# Side-chain requirements for a minibinder against an archaeal NifU domain

A loop cysteine, with a phenylalanine close on either side in the sequence, marks one end of this binding site. The rest is largely helical, mixing aromatic and aliphatic side chains with charged ones. The target is the NifU N-terminal domain-containing protein of the NIF FeS cluster assembly system from a Micrarchaeota archaeon, and the sequence used may cover just one domain.

Target sequence: MSEHNEENRYKKFIELFRNPKNRRKMDNPSAVNEGRNTCGDTIQVYLKIKNGKIIDASYEGAFCAFSNASASQVTEFVKGMEVGEVIAIDRPKLFELVGDDLSDNPHRLRCILFPLNTIKDACRKYQEGKAEQDFKKDLSDIPCHCSTENAEMGIE

Starting minibinder, 87 residues: QKKYSKELLKDMVQLMIEMMEKDPKRFNSLLYAVADMFENIDLVIDEIEQQIKSASPKEKKKLKKVLKKLKKVAKKYFKKKKKAANQ

A model of the two together, with the target as the first chain:
């Protein structure tokens, strides 16, 4: 069973690398976030949010092949999810969505977590921005978040 | 022992050629992904070498360029992977 899923996973990677889904800028996004990692990869994520629900998601960037395929998958499956649900995506849910348990491949795991964490941070900033709009923003600069938070919290 | 279908290996070789020509910025990243994907990179290398034997002169030039770059990246990737595993 898992041997056949492994070959299909490679075929899906080739398809998404050749023809990525959701790789585009977005007009008038509700949330934008940039991710950077220590490998020099960058990603820009764009979310359109209506009534707390993600109705569109897209990305751009320069990053590794696995992160590009993963960004296509993640932007696709977060459509229709509530902002809070996206923030709550844990490791078992992520592996279900990508169709593989990547516990024994930390390089691929890191490449998949990179776009997901960038989107989670966009969701968190959106929630925070809505609250601060109600009270007037006190902070002048918000530092860019590192995309390694999930790697620290539970990769083992 | 892992087995990969001939069809998969051929599709991966074609993808590498396409990226070398159409998107050179992403080509190097693809080579690292291929090295990570295929634990036995010799299977991909063997497929390229087989295609070279029957390729037209135009395709042979492209295949040889991909092969040279893939071998170089694979050596760097496996060296780096061993270092990370020891830390």

The binder initially meets the target through its N-terminal loop and first two helices. Helix 1 runs along target Y10, I14, F17 and R18, while helix 2 touches target F13, F17, F66 and the C64 loop.

All structures and outcomes here are computed, from predicted complexes assessed at their interface, and none is measured. Each step is compared with the baseline, the best design up to that point.

## 1. Y to K at position 4

Changing Y to K at position 4 weakens predicted binding. In the baseline, this tyrosine in the binder's N-terminal loop lies against target Y10. The lysine variant cannot be placed reliably, so its contacts are unknown. A flexible, charged chain is probably a poor stand-in for a flat ring beside Y10. Tyrosine stays.

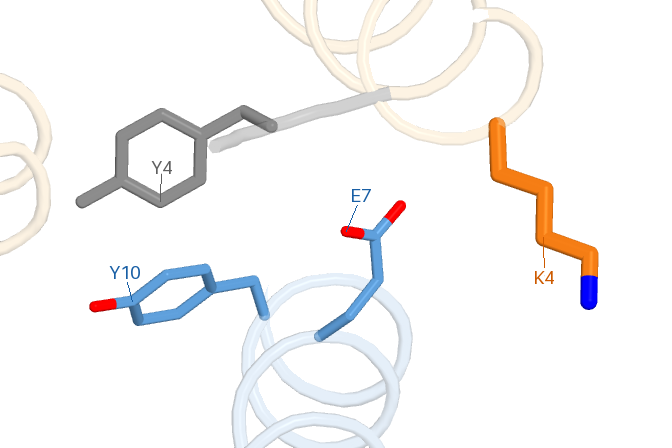
Y to K at position 4 near target E7 and Y10, with the old side chain in gray, the new one in orange and target residues in blue. Only one of the repeated predictions is pictured each time, with dashes for its possible hydrogen bonds; the discussion ignores those that don't recur across predictions.

## 2. D to E at position 11

With D to E at position 11, the design scores about level with the baseline. The aspartate, in helix 1, touches target I14 and forms a salt bridge with target R18. Glutamate, one carbon longer, keeps the I14 contact but loses the bridge, which suggests that this particular ion pair is dispensable. With nothing gained, aspartate is retained.

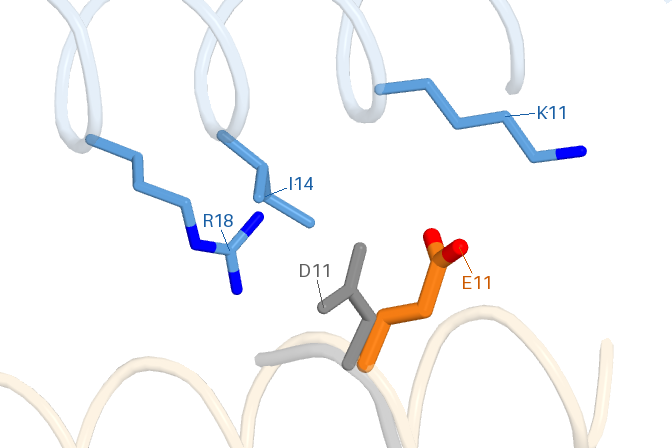
D to E at position 11, with target K11, I14 and R18.

## 3. Y to S at position 4

The substitution Y to S at position 4 gives a much poorer predicted binder. The model finds no dependable arrangement for the complex. Serine has a hydroxyl, as tyrosine does, but lacks the ring that rests on target Y10. Together with step 1, this suggests that the position needs a broad packing surface. The baseline is unchanged.

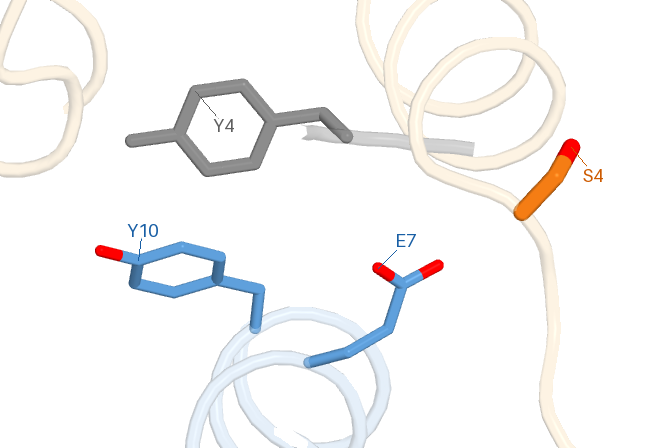
Y to S at position 4, shown with target E7 and Y10.

## 4. E to L at position 18

After E to L at position 18, the design is far less likely to bind, by the model. The binder's glutamate, in helix 1, forms a salt bridge with target R18. Leucine can offer that arginine neither a charge nor a side-chain hydrogen bond, which may be why the variant has no well-defined binding geometry. The substitution is dropped.

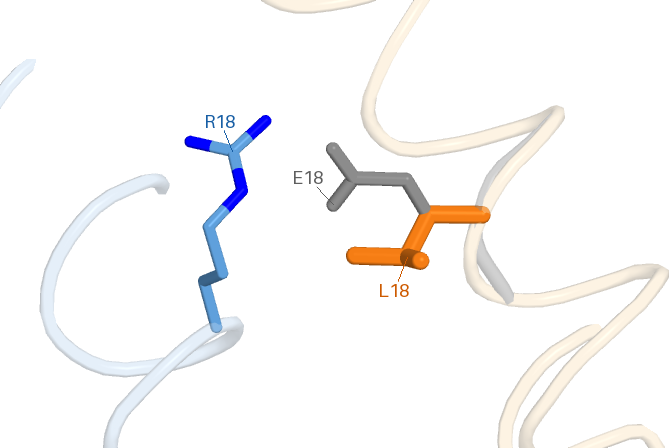
E to L at position 18, beside target R18.

## 5. M to R at position 12

Predicted binding is much weaker with M to R at position 12. The methionine in helix 1 makes a hydrophobic contact with target I14, whereas the arginine variant's placement is uncertain. A plausible cause is the cost of holding a charged group against a nonpolar side chain, away from water. Methionine remains.

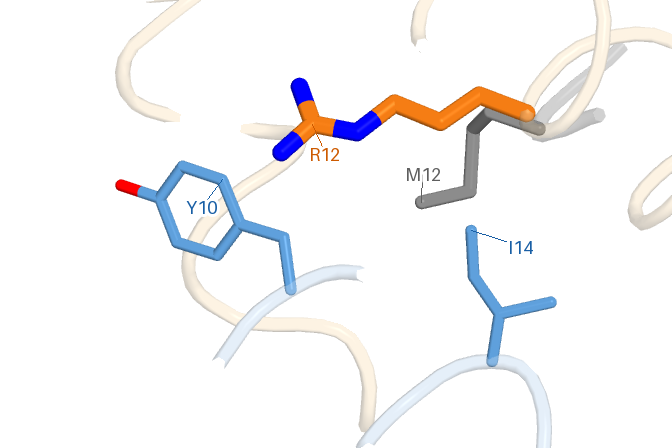
M to R at position 12, with target Y10 and I14.

## 6. E to Q at position 18

The design carrying E to Q at position 18 scores below the baseline. Glutamine has nearly the shape of glutamate and can form hydrogen bonds, but it cannot make the salt bridge to target R18, and again no trustworthy complex emerges. The penalty is smaller than with leucine, consistent with polarity helping somewhat and negative charge helping more. Glutamate is kept.

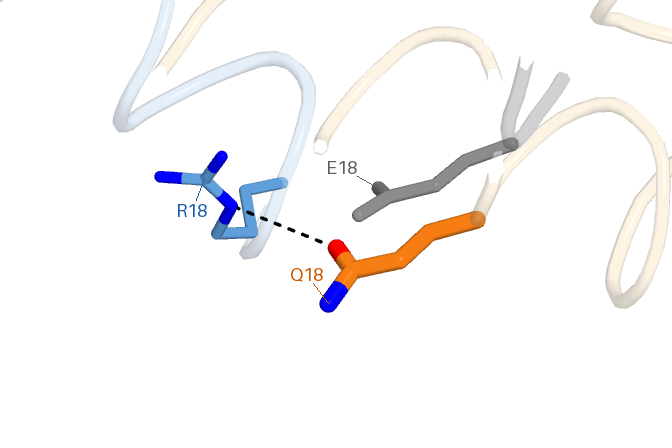
E to Q at position 18, next to target R18.

## 7. S to Y at position 29

Replacing S with Y at position 29 leaves predicted binding essentially unchanged. The serine, in helix 2, touches target C64 and hydrogen-bonds to the backbone of target A65. Tyrosine gives up that bond and instead lies across target F63, C64 and A65. There is room for a ring here, and the added packing may offset the lost bond. The baseline keeps serine.

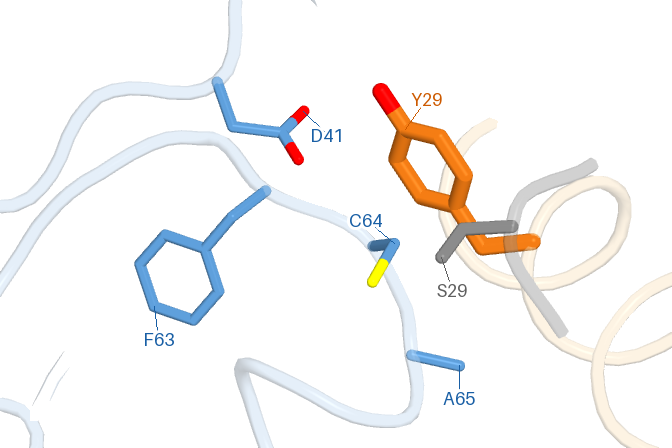
S to Y at position 29, with target D41, F63, C64 and A65.

## 8. L to Y at position 15

Changing L to Y at position 15 puts the score far below the baseline. This helix 1 leucine nestles among target I14, F17 and R18. With tyrosine, the model cannot settle how the two proteins meet. The larger, rigid ring and its polar tip probably fit badly into a space suited to a compact hydrophobic group. Leucine is retained.

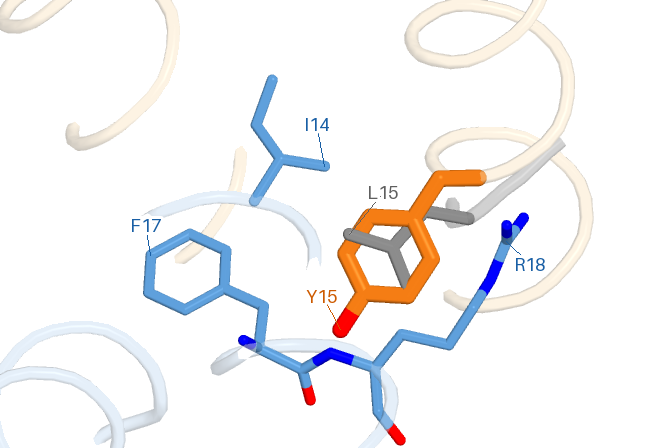
L to Y at position 15, among target I14, F17 and R18.

## 9. L to M at position 15

A poorer predicted binder results from L to M at position 15. The loss is smaller than with tyrosine, but the leucine's contacts with target I14, F17 and R18 again give way to an uncertain structure. Methionine is similarly hydrophobic, yet unbranched and more flexible, so shape appears to matter as well as hydrophobicity. The baseline stands.

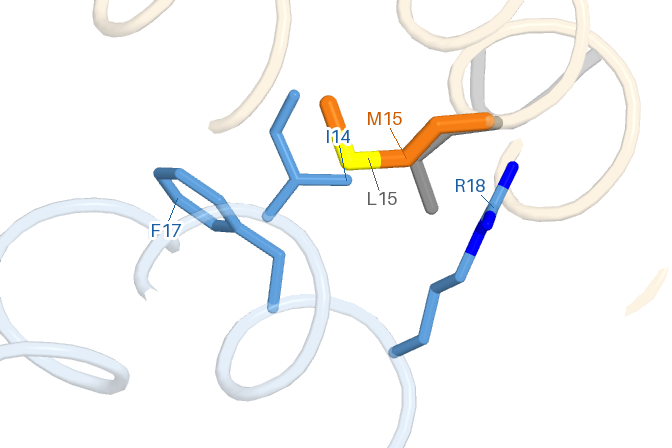
L to M at position 15, with target I14, F17 and R18.

## 10. L to N at position 8

With L to N at position 8, the model finds the design much less likely to bind. The leucine, early in helix 1, sits against target E7 and Y10, and no reliable contacts can be assigned to the asparagine. Its polar amide presumably replaces that nonpolar packing poorly, and asparagine's low helix propensity may add to the cost. Leucine stays.

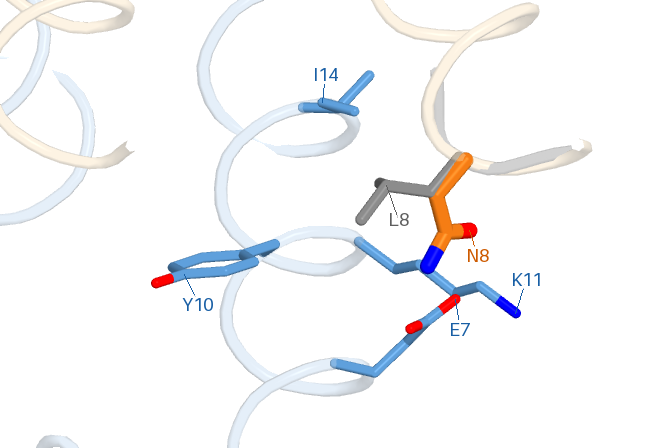
L to N at position 8, near target E7, Y10, K11 and I14.

## 11. S to A at position 29

The substitution S to A at position 29 scores about the same as the baseline. Alanine loses the serine's contact with target C64 and its hydrogen bond to the target A65 backbone, but still touches A65. Nearby, binder A33 gains a contact with target F13. Since both alanine and tyrosine are tolerated, neither the hydrogen bond nor a particular size seems essential here. Serine is carried forward.

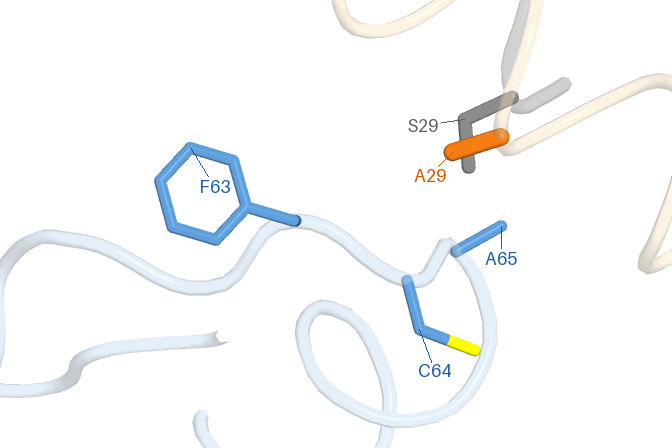
S to A at position 29, beside target F63, C64 and A65.

## 12. Q to N at position 14

Predicted binding holds steady after Q to N at position 14. The helix 1 glutamine only grazes target R18, and the shorter asparagine does likewise. Exchanging one amide for another at the margin of the interface seems to matter little, and the substitution is not adopted.

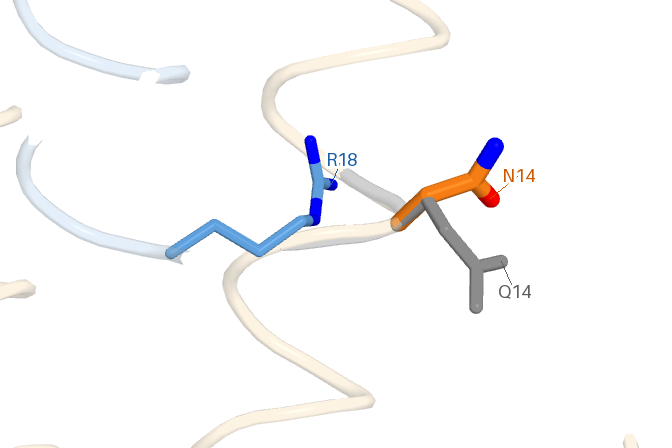
Q to N at position 14, with target R18.

## 13. V to A at position 73

Changing V to A at position 73 yields a better predicted binder. Neither residue, in helix 4, makes a consistent contact with the target, although binder S29 gains a hydrogen bond to the backbone of target F63. Direct contacts do not explain the gain. The smaller, helix-favoring alanine may let the binder's helices settle differently. This design becomes the baseline.

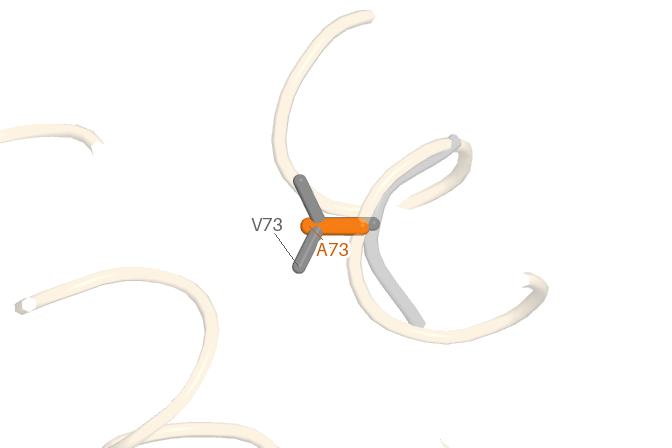
V to A at position 73, with no target residue near enough to be drawn.

## 14. M to Q at position 19

Adding M to Q at position 19 makes predicted binding much stronger. Glutamine, in helix 1, rests on target F17 just as methionine does, and the new contacts appear elsewhere. Binder Y4 now packs against target E6, while binder D36 forms a hydrogen bond to target N105 and another, through its own backbone, to target R108.

One possibility is that a side chain of similar length with a polar tip suits the edge of the hydrophobic patch and lets the whole binder seat better. The local contact alone does not account for the result. The new baseline carries both A73 and Q19.

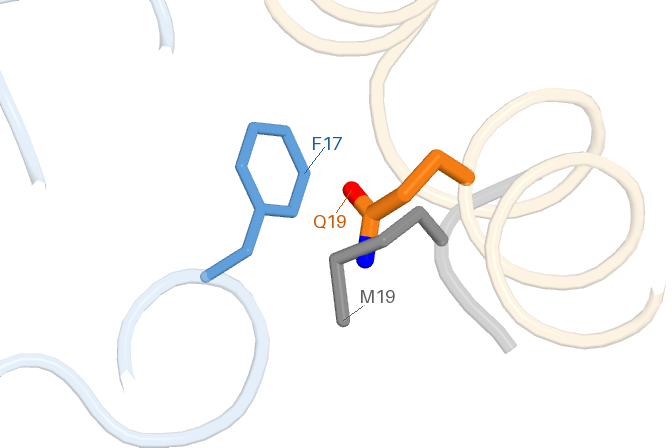
M to Q at position 19, against target F17.

## 15. Y to F at position 4

The design with Y to F at position 4 scores far below the new baseline. Here the tyrosine packs against target E6 and Y10 and also hydrogen-bonds to E6. Phenylalanine preserves the packing but loses that bond, and the backbone hydrogen bond from binder D36 to target R108 disappears too. As only a hydroxyl is removed, it seems to help anchor the binder. Taken with lysine and serine, the result suggests that both ring and hydroxyl are needed. Tyrosine is kept.

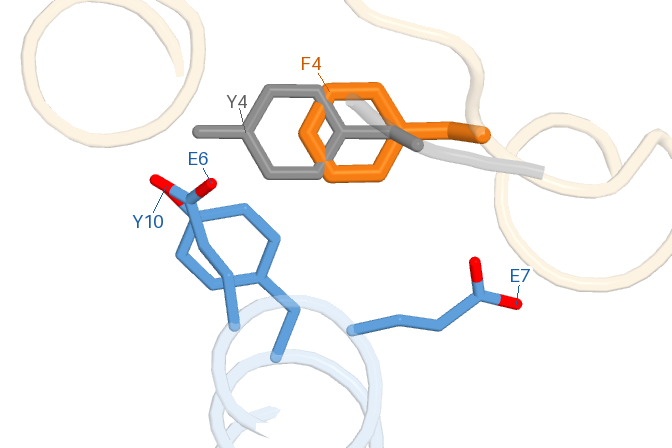
Y to F at position 4, with target E6, E7 and Y10.

## The final design and what the target favors

The best design overall is that of step 14, combining V to A at position 73 with M to Q at position 19. It scores far above the starting design, and its interface is predicted with confidence.

Final sequence: QKKYSKELLKDMVQLMIEQMEKDPKRFNSLLYAVADMFENIDLVIDEIEQQIKSASPKEKKKLKKVLKKLKKAAKKYFKKKKKAANQ

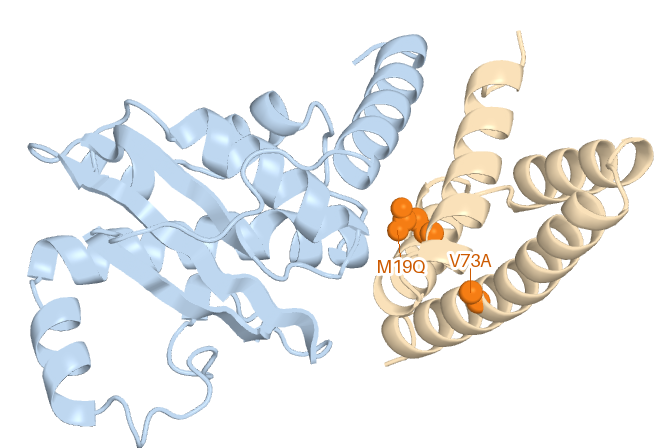
The whole final complex, with the target in pale blue, the binder in pale orange and side chains that differ from the start as orange spheres.

The predictions favor a nonpolar stripe on helix 1, with binder L8 against target Y10, M12 against target I14, and L15 among target I14, F17 and R18. Polar contacts flank it: binder Y4 supplies a ring for target Y10 and a hydroxyl for target E6, and binder E18 supplies a negative charge for target R18. Glutamine is preferred to methionine at position 19, and alanine to valine at position 73, possibly for indirect reasons.

On helix 2, binder L30, A33 and M37 cover target F13, F17 and F66, and binder D36 reaches target N105 and R108, although no step tests these positions. Binder positions 11, 14 and 29 tolerate the substitutions tried. The changes the predictions disfavor are lysine, serine or phenylalanine at position 4, a polar or charged group at 8 or 12, a bulkier or unbranched side chain at 15, and loss of the acid at 18.